# Side-chain changes in a nanobody against an Escherichia coli tail fiber assembly protein

The target is a tail fiber assembly protein from Escherichia coli. The site is a mostly helical surface on which charged side chains lie among hydrophobic ones, and the binder is a nanobody (VHH).

Target sequence: MTTRKGQRQNSLPHHGILEREAWVTDTERQQAEELEVARQQRKERVDQAMKSIDLINLKLRAGRSLTPEETAKLNAVLDYIDELNALDISTEPEISWPETPPEME

Starting nanobody sequence: QVQLVESGGGLVQAGGSLRLSCAASGLTSDYDAMGWFRQAPGKEREFVAAISRRGSTDYADSVKGRFTISRDNSKNTQYLQMNSLKPEDTAVYYCAALARLPGSSLGLEVYWGQGTQVTVSS

Folding the sequences together gives this model.
Amino acid sequence: MTTRKGQRQNSLPHHGILEREAWVTDTERQQAEELEVARQQRKERVDQAMKSIDLINLKLRAGRSLTPEETAKLNAVLDYIDELNALDISTEPEISWPETPPEME
Amino acid sequence: QVQLVESGGGLVQAGGSLRLSCAASGLTSDYDAMGWFRQAPGKEREFVAAISRRGSTDYADSVKGRFTISRDNSKNTQYLQMNSLKPEDTAVYYCAALARLPGSSLGLEVYWGQGTQVTVSS
Repeated sequence: MTTRKGQRQNSLPHHGILEREAWVTDTERQQAEELEVARQQRKERVDQAMKSIDLINLKLRAGRSLTPEETAKLNAVLDYIDELNALDISTEPEISWPETPPEME
Repeated sequence: QVQLVESGGGLVQAGGSLRLSCAASGLTSDYDAMGWFRQAPGKEREFVAAISRRGSTDYADSVKGRFTISRDNSKNTQYLQMNSLKPEDTAVYYCAALARLPGSSLGLEVYWGQGTQVTVSS
């Protein structure tokens, strides 16, 4: 009736080269999956922010001076992107994503 | 090779209409925003209108209510409908397109057409 305590047949040397590549602890696998989700979420937020200023970018690169309103929007969106890229997503179990600025709509 | 091909310019009487087209081509082109700029003799090039891939638009104050920009994303083509034309709209009109470099969300380039003459006679 007594089950083995996850002992000793489970501790056989499964650490051979072939078997080691197949083994990742549940905690390590979960952490890797969470990091990949977080990287994708950051990428999506940055992409949305960049798209929100596409018209301003066209005008700016075409040599037009921006209005004060356009400059304020550009700066707010660039600050938000800087905040996103500064997050330490590798060690946090939950990420506090910055609020989108109201200038993005 | 990225190319912008403009058409639809010409001579028109004041109060008339013209429709400009700009077709964009290139194997790797992916235009995020497109627009029109114009340059009259003796003046600096000025913004006329722009449209994003999502359809958001912006217009210079001098053309609001008279010009309408649109785009067909399936053809990578933009259009400028110009109504109630005035002699002061006489200029060379340039198509412009903003595109992202492949694999980069931050790499951007602006591409220009050759320009098309619009002349509005009184």

All structures and effects on binding are computed, and none is measured. Residues are numbered sequentially along each chain, without an antibody numbering scheme. Each candidate is made from and compared with the best design so far, called the reference.

In the starting design, the binder's CDR3 lies along target Met50, Asp54, Asn57, Leu58 and Arg61. CDR1 meets target Asp54 and Leu58, CDR2 meets Leu55 and Lys59, and the framework reaches Lys59, Ala62 and Arg64.

## 1. S105R

Binder Ser105, in CDR3, only grazes target Asp47 and Met50. Once S105R is introduced, the predicted interaction with the target weakens. No reliable bound arrangement emerges, so the arginine's contacts are unknown. Its bulk or its charge, on a helix that also carries target Lys43, may be unsuitable. The starting design remains the reference.

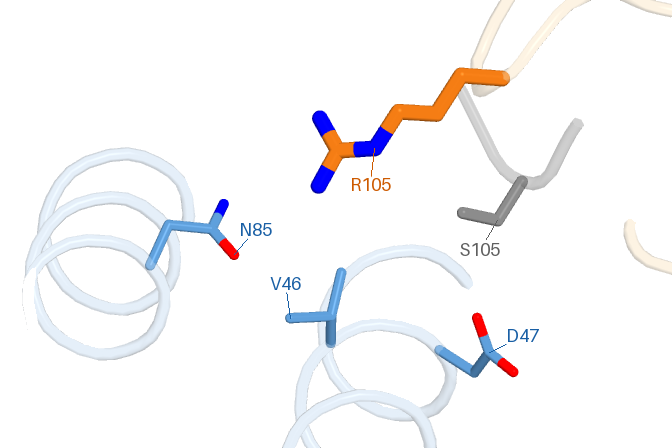
S105R overlaid on the reference pose near target Val46, Asp47 and Asn85, with the old side chain in gray, the new one in orange and target residues in blue. Here and below, any dashes link polar atoms that lie close in one sampled model; the text goes by what most predictions agree on, which may be fewer bonds.

## 2. D32R

Binder Asp32, in CDR1, sits close to the like charge of target Asp54. D32R probably improves binding, according to the prediction. Arg32 forms a salt bridge with target Asp54, packs against it and Lys51, and hydrogen-bonds to the backbone of Met50. Elsewhere, binder Arg54 gains packing on target Lys51, while binder Leu108 loses its packing on target Arg61. Turning a repulsion into an attraction is the likely source of the gain. D32R is carried forward in the new reference.

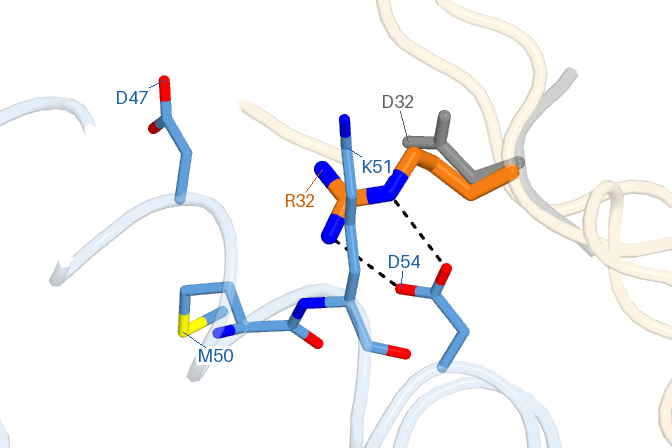
D32R with target Asp47, Met50, Lys51 and Asp54.

## 3. R32N + A33T

Binder Arg32 holds the salt bridge to target Asp54, and its CDR1 neighbor Ala33 lightly touches target Asp54, Leu55 and Leu58. In the model, R32N + A33T likely disfavors complex formation, and strongly so. The candidate has no dependable pose and is dropped. Asparagine lacks the charge and reach of arginine, and branched threonine may crowd the helix, but the two effects cannot be separated.

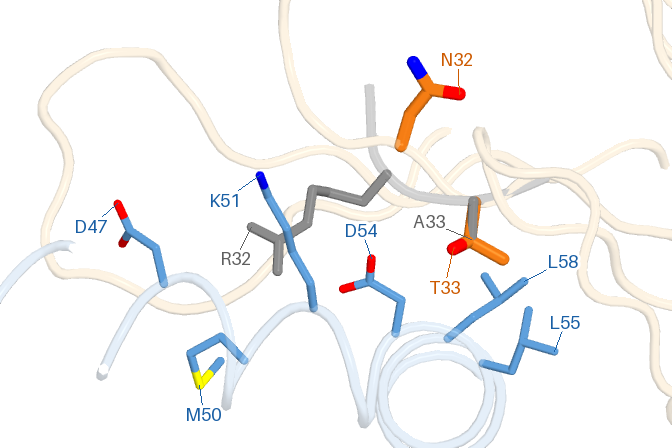
R32N + A33T overlaid on the reference pose near target Asp47, Met50, Lys51, Asp54, Leu55 and Leu58.

## 4. D58H

Binder Asp58, in CDR2, forms a salt bridge with target Lys59 but also lies near the negative charge of target Glu70. Following D58H, the complex is predicted to be far less stable. Its geometry is uncertain, and Asp58 stays. A mostly neutral histidine would remove both the attraction and the repulsion, so the result suggests that the salt bridge matters more.

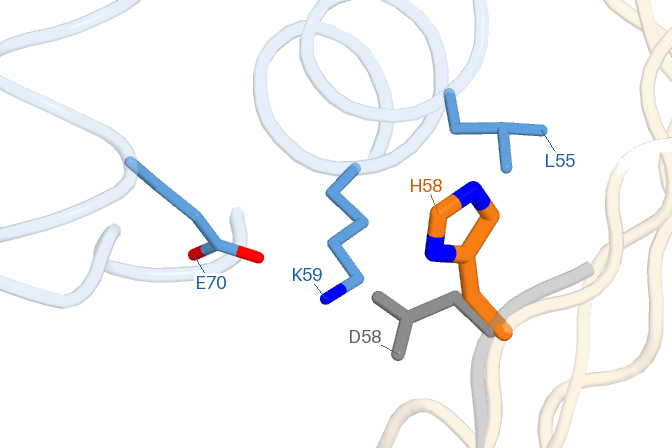
D58H overlaid on the reference pose near target Leu55, Lys59 and Glu70.

## 5. S29G

Binder Ser29, in CDR1, has no lasting contact with the target. S29G appears inconsequential for predicted binding. Glycine makes no steady contact either, and any flexibility it adds to the loop seems to matter little. The reference is unchanged.

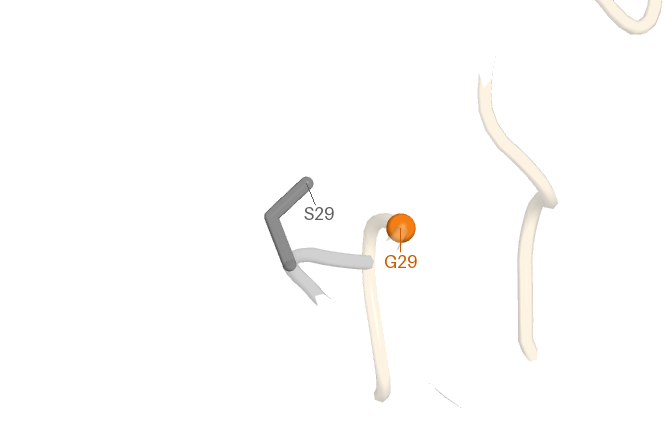
S29G, with the earlier binder overlaid on the new pose and no target residue near enough to draw.

## 6. A99R + L108F

In CDR3, binder Ala99 makes no steady target contact, while Leu108 forms a backbone hydrogen bond to target Arg61. Once A99R + L108F is introduced, the modelled interaction persists essentially unaltered. Arg99 does not engage the target, and Phe108 packs on target Met50 and Arg61 in place of the hydrogen bond. Binder Arg32 also gains a salt bridge to target Asp47, and binder Leu106 packs on target Met50. The contacts do not explain why these additions bring no net benefit. Neither change is kept.

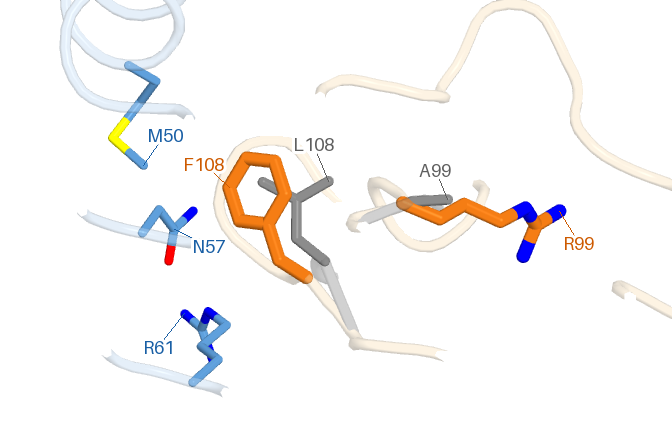
A99R + L108F with target Met50, Asn57 and Arg61.

## 7. L106T + L108F

In the reference, binder Leu106 of CDR3 has no persistent target contact, and Leu108 is linked to target Arg61 through the backbone. L106T + L108F probably makes little difference to computed binding. Thr106 stays out of contact, and Phe108 retains the hydrogen bond without the packing seen in the previous candidate. Binder Arg32 loses its packing on target Lys51, and binder Leu98 its packing on target Asp54, apparently at little cost. The reference stands.

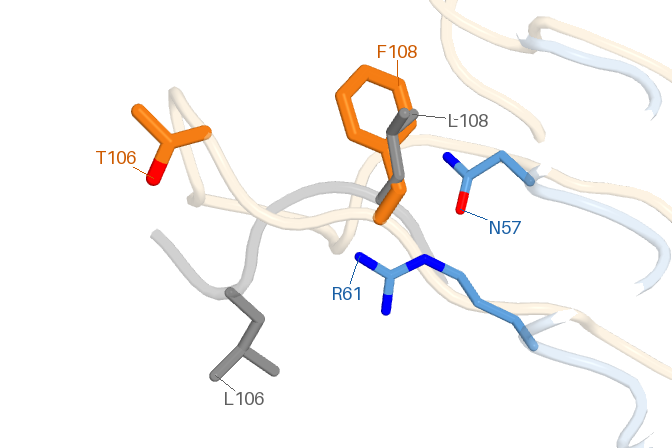
L106T + L108F with target Asn57 and Arg61.

## 8. I51M

Binder Ile51, in CDR2, makes only marginal contact with target Leu55. I51M likely leaves predicted complex formation unaffected. Methionine touches the same leucine just as lightly, so one hydrophobic side chain seems to serve as well as the other. Ile51 is retained.

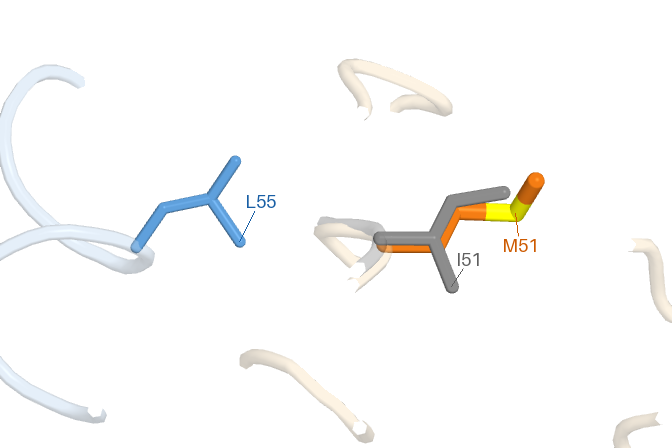
I51M with target Leu55.

## 9. A33Y

Binder Ala33 sits at the limit of contact with target Asp54, Leu55 and Leu58. Following A33Y, the complex is expected to be much less stable. The candidate cannot be placed on the target with confidence and is set aside. Alanine's light contact probably reflects a close approach to the helix that leaves no space for a ring, which also fits the result with threonine in candidate 3.

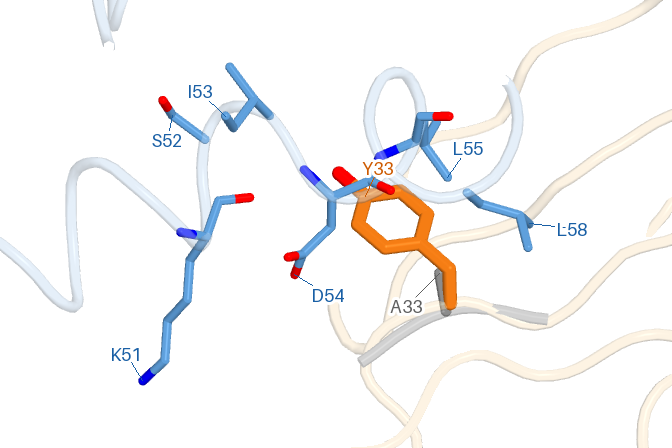
A33Y overlaid on the reference pose near target Lys51, Ser52, Ile53, Asp54, Leu55 and Leu58.

## 10. G35Y + L108S

Binder Gly35, at the end of CDR1, brushes target Leu58, and Leu108 makes its backbone hydrogen bond to target Arg61. G35Y + L108S appears highly detrimental to predicted binding. No trustworthy pose results, and neither change is adopted. Tyrosine may fill the space that target Leu58 needs, while serine removes hydrophobic bulk from CDR3. Either could be responsible.

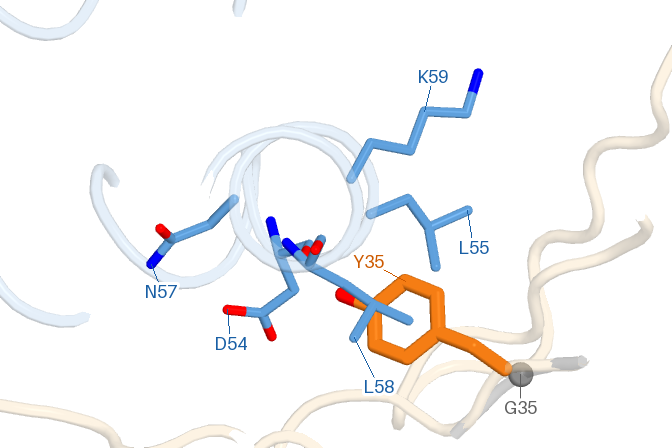
G35Y overlaid on the reference pose near target Asp54, Leu55, Asn57, Leu58 and Lys59.

## 11. L98I

Binder Leu98, in CDR3, packs against target Asp54, Asn57 and Leu58 at the center of the site. Once L98I is introduced, the computed interaction weakens sharply. The binding mode becomes uncertain, and Leu98 stays. Isoleucine matches leucine in size and is also hydrophobic, but it branches closer to the backbone. The position therefore seems to depend on shape, either for fitting the helix or for supporting the loop.

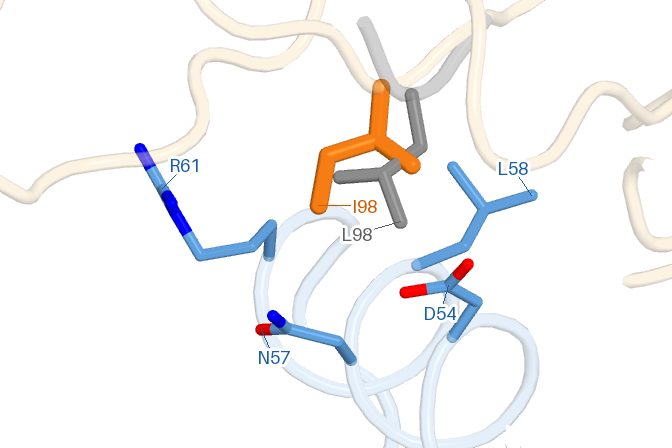
L98I with target Asp54, Asn57, Leu58 and Arg61.

## 12. G35R + S56G

Binder Gly35 lies just within reach of target Leu58, and Ser56, in CDR2, skims target Leu55. G35R + S56G probably impairs binding severely, as modelled. The candidate yields no well-defined complex and is not kept. Arginine would put a long, charged side chain against a hydrophobic residue, although a looser CDR2 caused by the new glycine could also contribute.

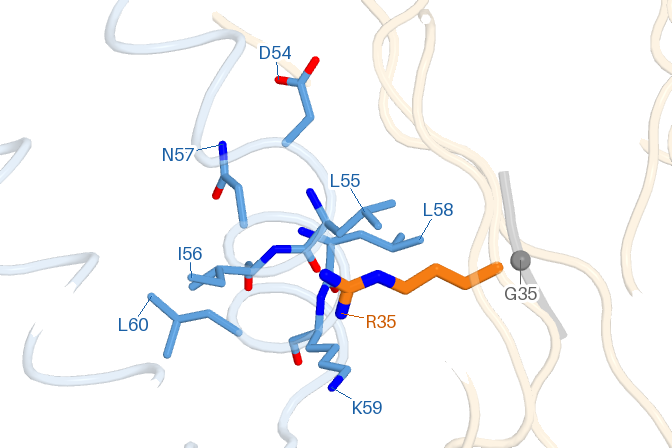
G35R overlaid on the reference pose near target Asp54 through Leu60.

## 13. R32K + L98I

Binder Arg32 contacts target Met50, Lys51 and Asp54, while Leu98 rests on target Asp54, Asn57 and Leu58. R32K + L98I likely disfavors complex formation, by a wide predicted margin. No contacts can be assigned reliably, and the reference stands. L98I alone has a similarly large effect, so this candidate does not show whether lysine, which keeps the positive charge, could replace Arg32.

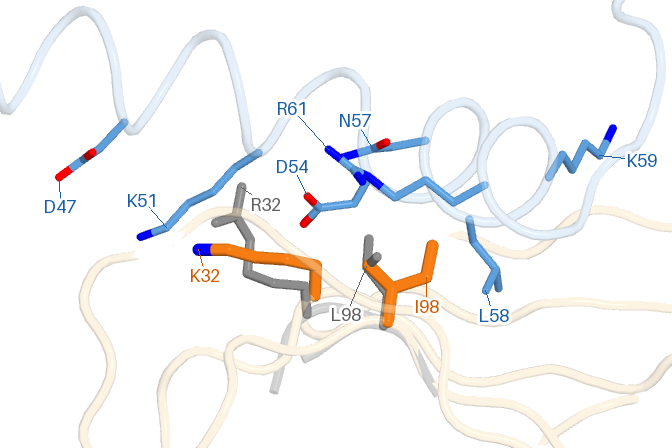
R32K + L98I overlaid on the reference pose near target Asp47, Lys51, Asp54, Asn57, Leu58, Lys59 and Arg61.

## 14. T57Y

Binder Thr57, in CDR2, has only glancing contact with target Leu55. Following T57Y, the modelled complex is about equally stable. Tyrosine touches Leu55 no more than threonine does, which suggests that the ring points away from the interface. The change is not carried forward.

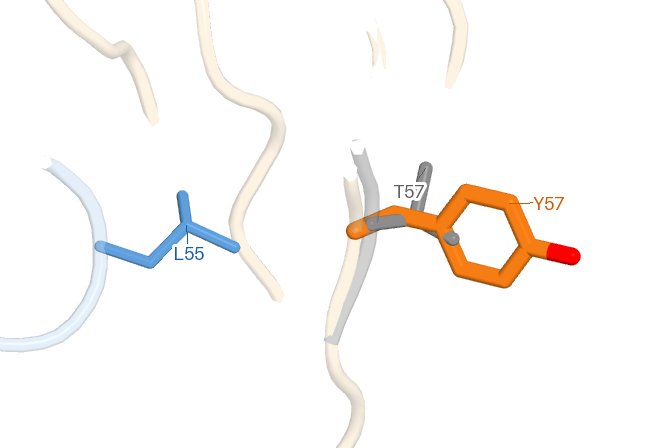
T57Y with target Leu55.

## 15. R32Y + L98S

Binder Arg32 and Leu98 both contact target Asp54, the former through a salt bridge and the latter through packing that extends to Asn57 and Leu58. R32Y + L98S appears very detrimental to computed binding. The prediction does not settle on a pose, and both changes are discarded. Tyrosine cannot form the salt bridge, and serine is probably too small and polar to fill leucine's place. Their separate contributions are unknown.

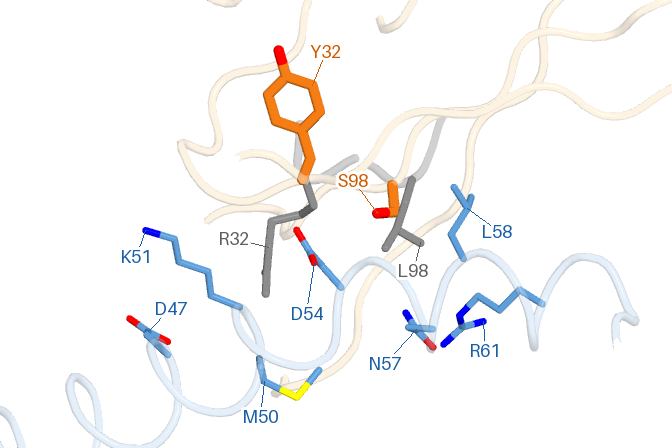
R32Y + L98S with target Asp47, Met50, Lys51, Asp54, Asn57, Leu58 and Arg61.

## 16. G35R + L108H

Binder Gly35 borders target Leu58, and Leu108 hydrogen-bonds through the backbone to target Arg61. Once G35R + L108H is introduced, the predicted interaction weakens greatly. No credible bound structure is obtained, and the reference is unchanged. Every candidate with a large residue at binder position 35 fares this way, which points to crowding against target Leu58. Each also carries a second change, however, so this remains an inference.

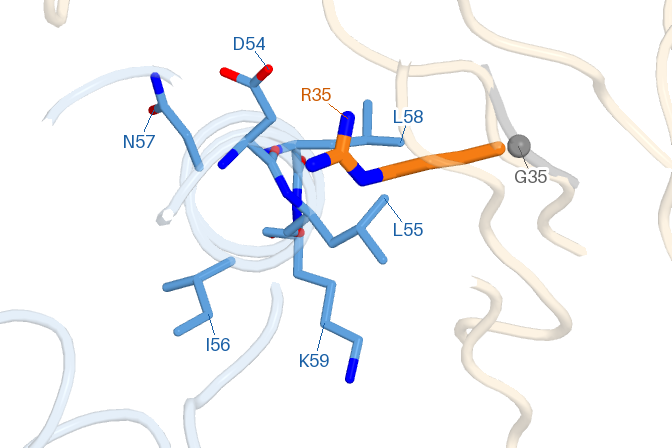
G35R overlaid on the reference pose near target Asp54 through Lys59.

## 17. S52F + D58Q

In CDR2, binder Ser52 packs on target Leu55, and Asp58 pairs with target Lys59 near Glu70. S52F + D58Q probably impairs binding, and the predicted loss is large. The candidate's placement is unreliable, and it is not adopted. Glutamine, like the histidine of candidate 4, gives up the negative charge, which may be enough to explain the result. Phenylalanine may also be too bulky beside target Leu55.

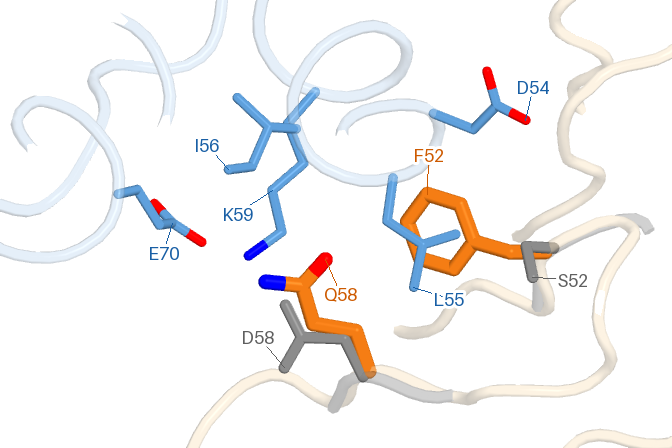
S52F + D58Q overlaid on the reference pose near target Asp54, Leu55, Ile56, Lys59 and Glu70.

## 18. S105L + L108F

In the reference, binder Ser105 makes no steady target contact, and Leu108 has its backbone hydrogen bond to target Arg61. S105L + L108F likely favors complex formation in the model. Leu105 packs on target Lys43 and Val46, while Phe108 keeps the hydrogen bond and packs on target Met50 and Arg61. Binder Leu106 also reaches target Met50, and binder Arg32 and Arg100 gain salt bridges to target Asp47.

CDR3 thus seems to lay a longer hydrophobic strip along the helix. Valine and the nonpolar stem of lysine would suit leucine better than the arginine of candidate 1. L108F brings no gain in its other pairings, which hints at a role for Leu105, but neither change is tested alone. Both enter the new reference.

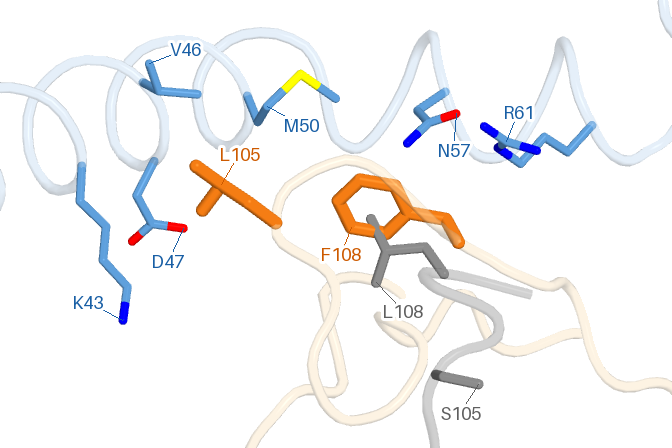
S105L + L108F with target Lys43, Val46, Asp47, Met50, Asn57 and Arg61.

## 19. R53Y + V110L

Binder Arg53, in CDR2, has no stable contact with the target, and Val110, in CDR3, packs on target Leu58 and Arg61. Following R53Y + V110L, the complex is predicted to be more stable. Tyr53 packs on target Lys51 and makes a backbone hydrogen bond to target Asp54, while Leu110 extends valine's contacts to target Ala62. Binder Ala33 now packs on target Asp54 and Leu55 and forms a backbone hydrogen bond to Asp54.

In exchange, binder Arg32 loses its salt bridge to target Asp54, binder Leu98 its packing on target Leu58, and binder Phe108 its packing on target Arg61. Replacing a positive charge near target Lys51 with a ring may help, as may leucine's longer reach, but the credit cannot be divided. Both changes are kept.

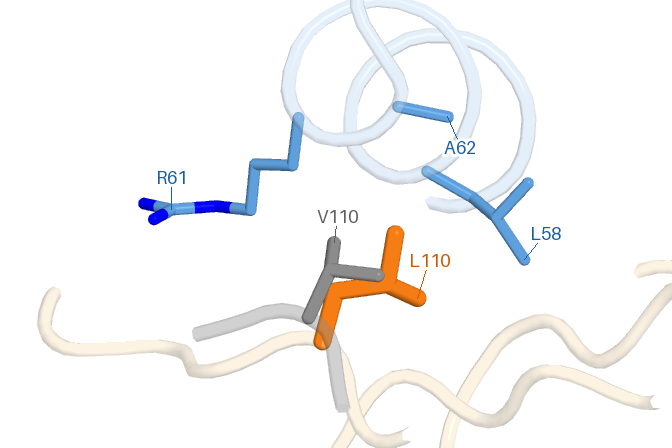
V110L with target Leu58, Arg61 and Ala62.

## The resulting design

The best design overall is candidate 19, which carries D32R + R53Y + S105L + L108F + V110L. It is predicted to bind far better than the starting nanobody, and its interface is modelled with confidence.

Final nanobody sequence: QVQLVESGGGLVQAGGSLRLSCAASGLTSDYRAMGWFRQAPGKEREFVAAISYRGSTDYADSVKGRFTISRDNSKNTQYLQMNSLKPEDTAVYYCAALARLPGSLLGFELYWGQGTQVTVSS

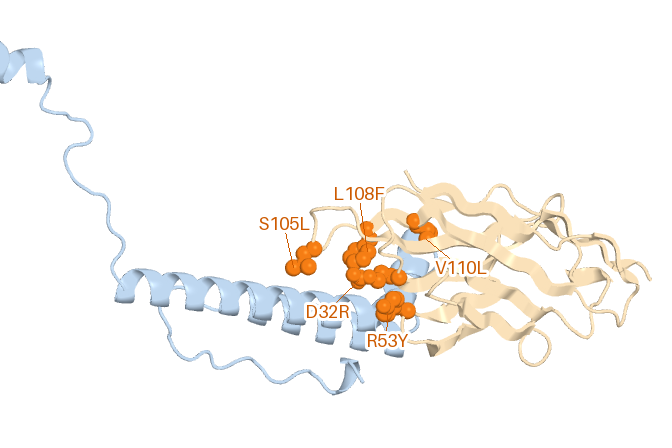
The whole final complex, with the target in pale blue, the binder in pale orange and the side chains that differ from the start as orange spheres.

## What the target wants from a binder

The predictions favor complementary charges at two places. Arginine at binder position 32 faces the acidic pair of target Asp47 and Asp54, and in the final design it bridges to Asp47 while packing on Lys51 and Asp54. Aspartate at binder position 58 pairs with target Lys59 and is preferred despite the nearby Glu70.

They also favor hydrophobic coverage along the helix. Binder Leu105 covers target Lys43 and Val46, binder Leu106 and Phe108 cover Met50, and binder Leu110 covers Leu58, Arg61 and Ala62. Framework Phe37, Phe47 and Trp112 extend this surface over target Leu58, Ala62 and Arg64. In CDR2, binder Tyr53 and Arg54 rest on target Lys51, and Arg54 hydrogen-bonds to target Gln48. The new residues at binder positions 53, 105, 108 and 110 are supported only as pairs of changes.

At the center, the predictions favor leucine at binder position 98, where even isoleucine is poorly tolerated, and a small residue at 33. Binder Gly35 and Ser52 are probably best left small as well, though that evidence comes from combined changes. The changes to avoid are bulk at these close approaches, an acid at 32, loss of the acid at 58 and arginine at 105. The changes tried at binder positions 29, 51 and 57, which have little or no target contact, make no appreciable difference to predicted binding.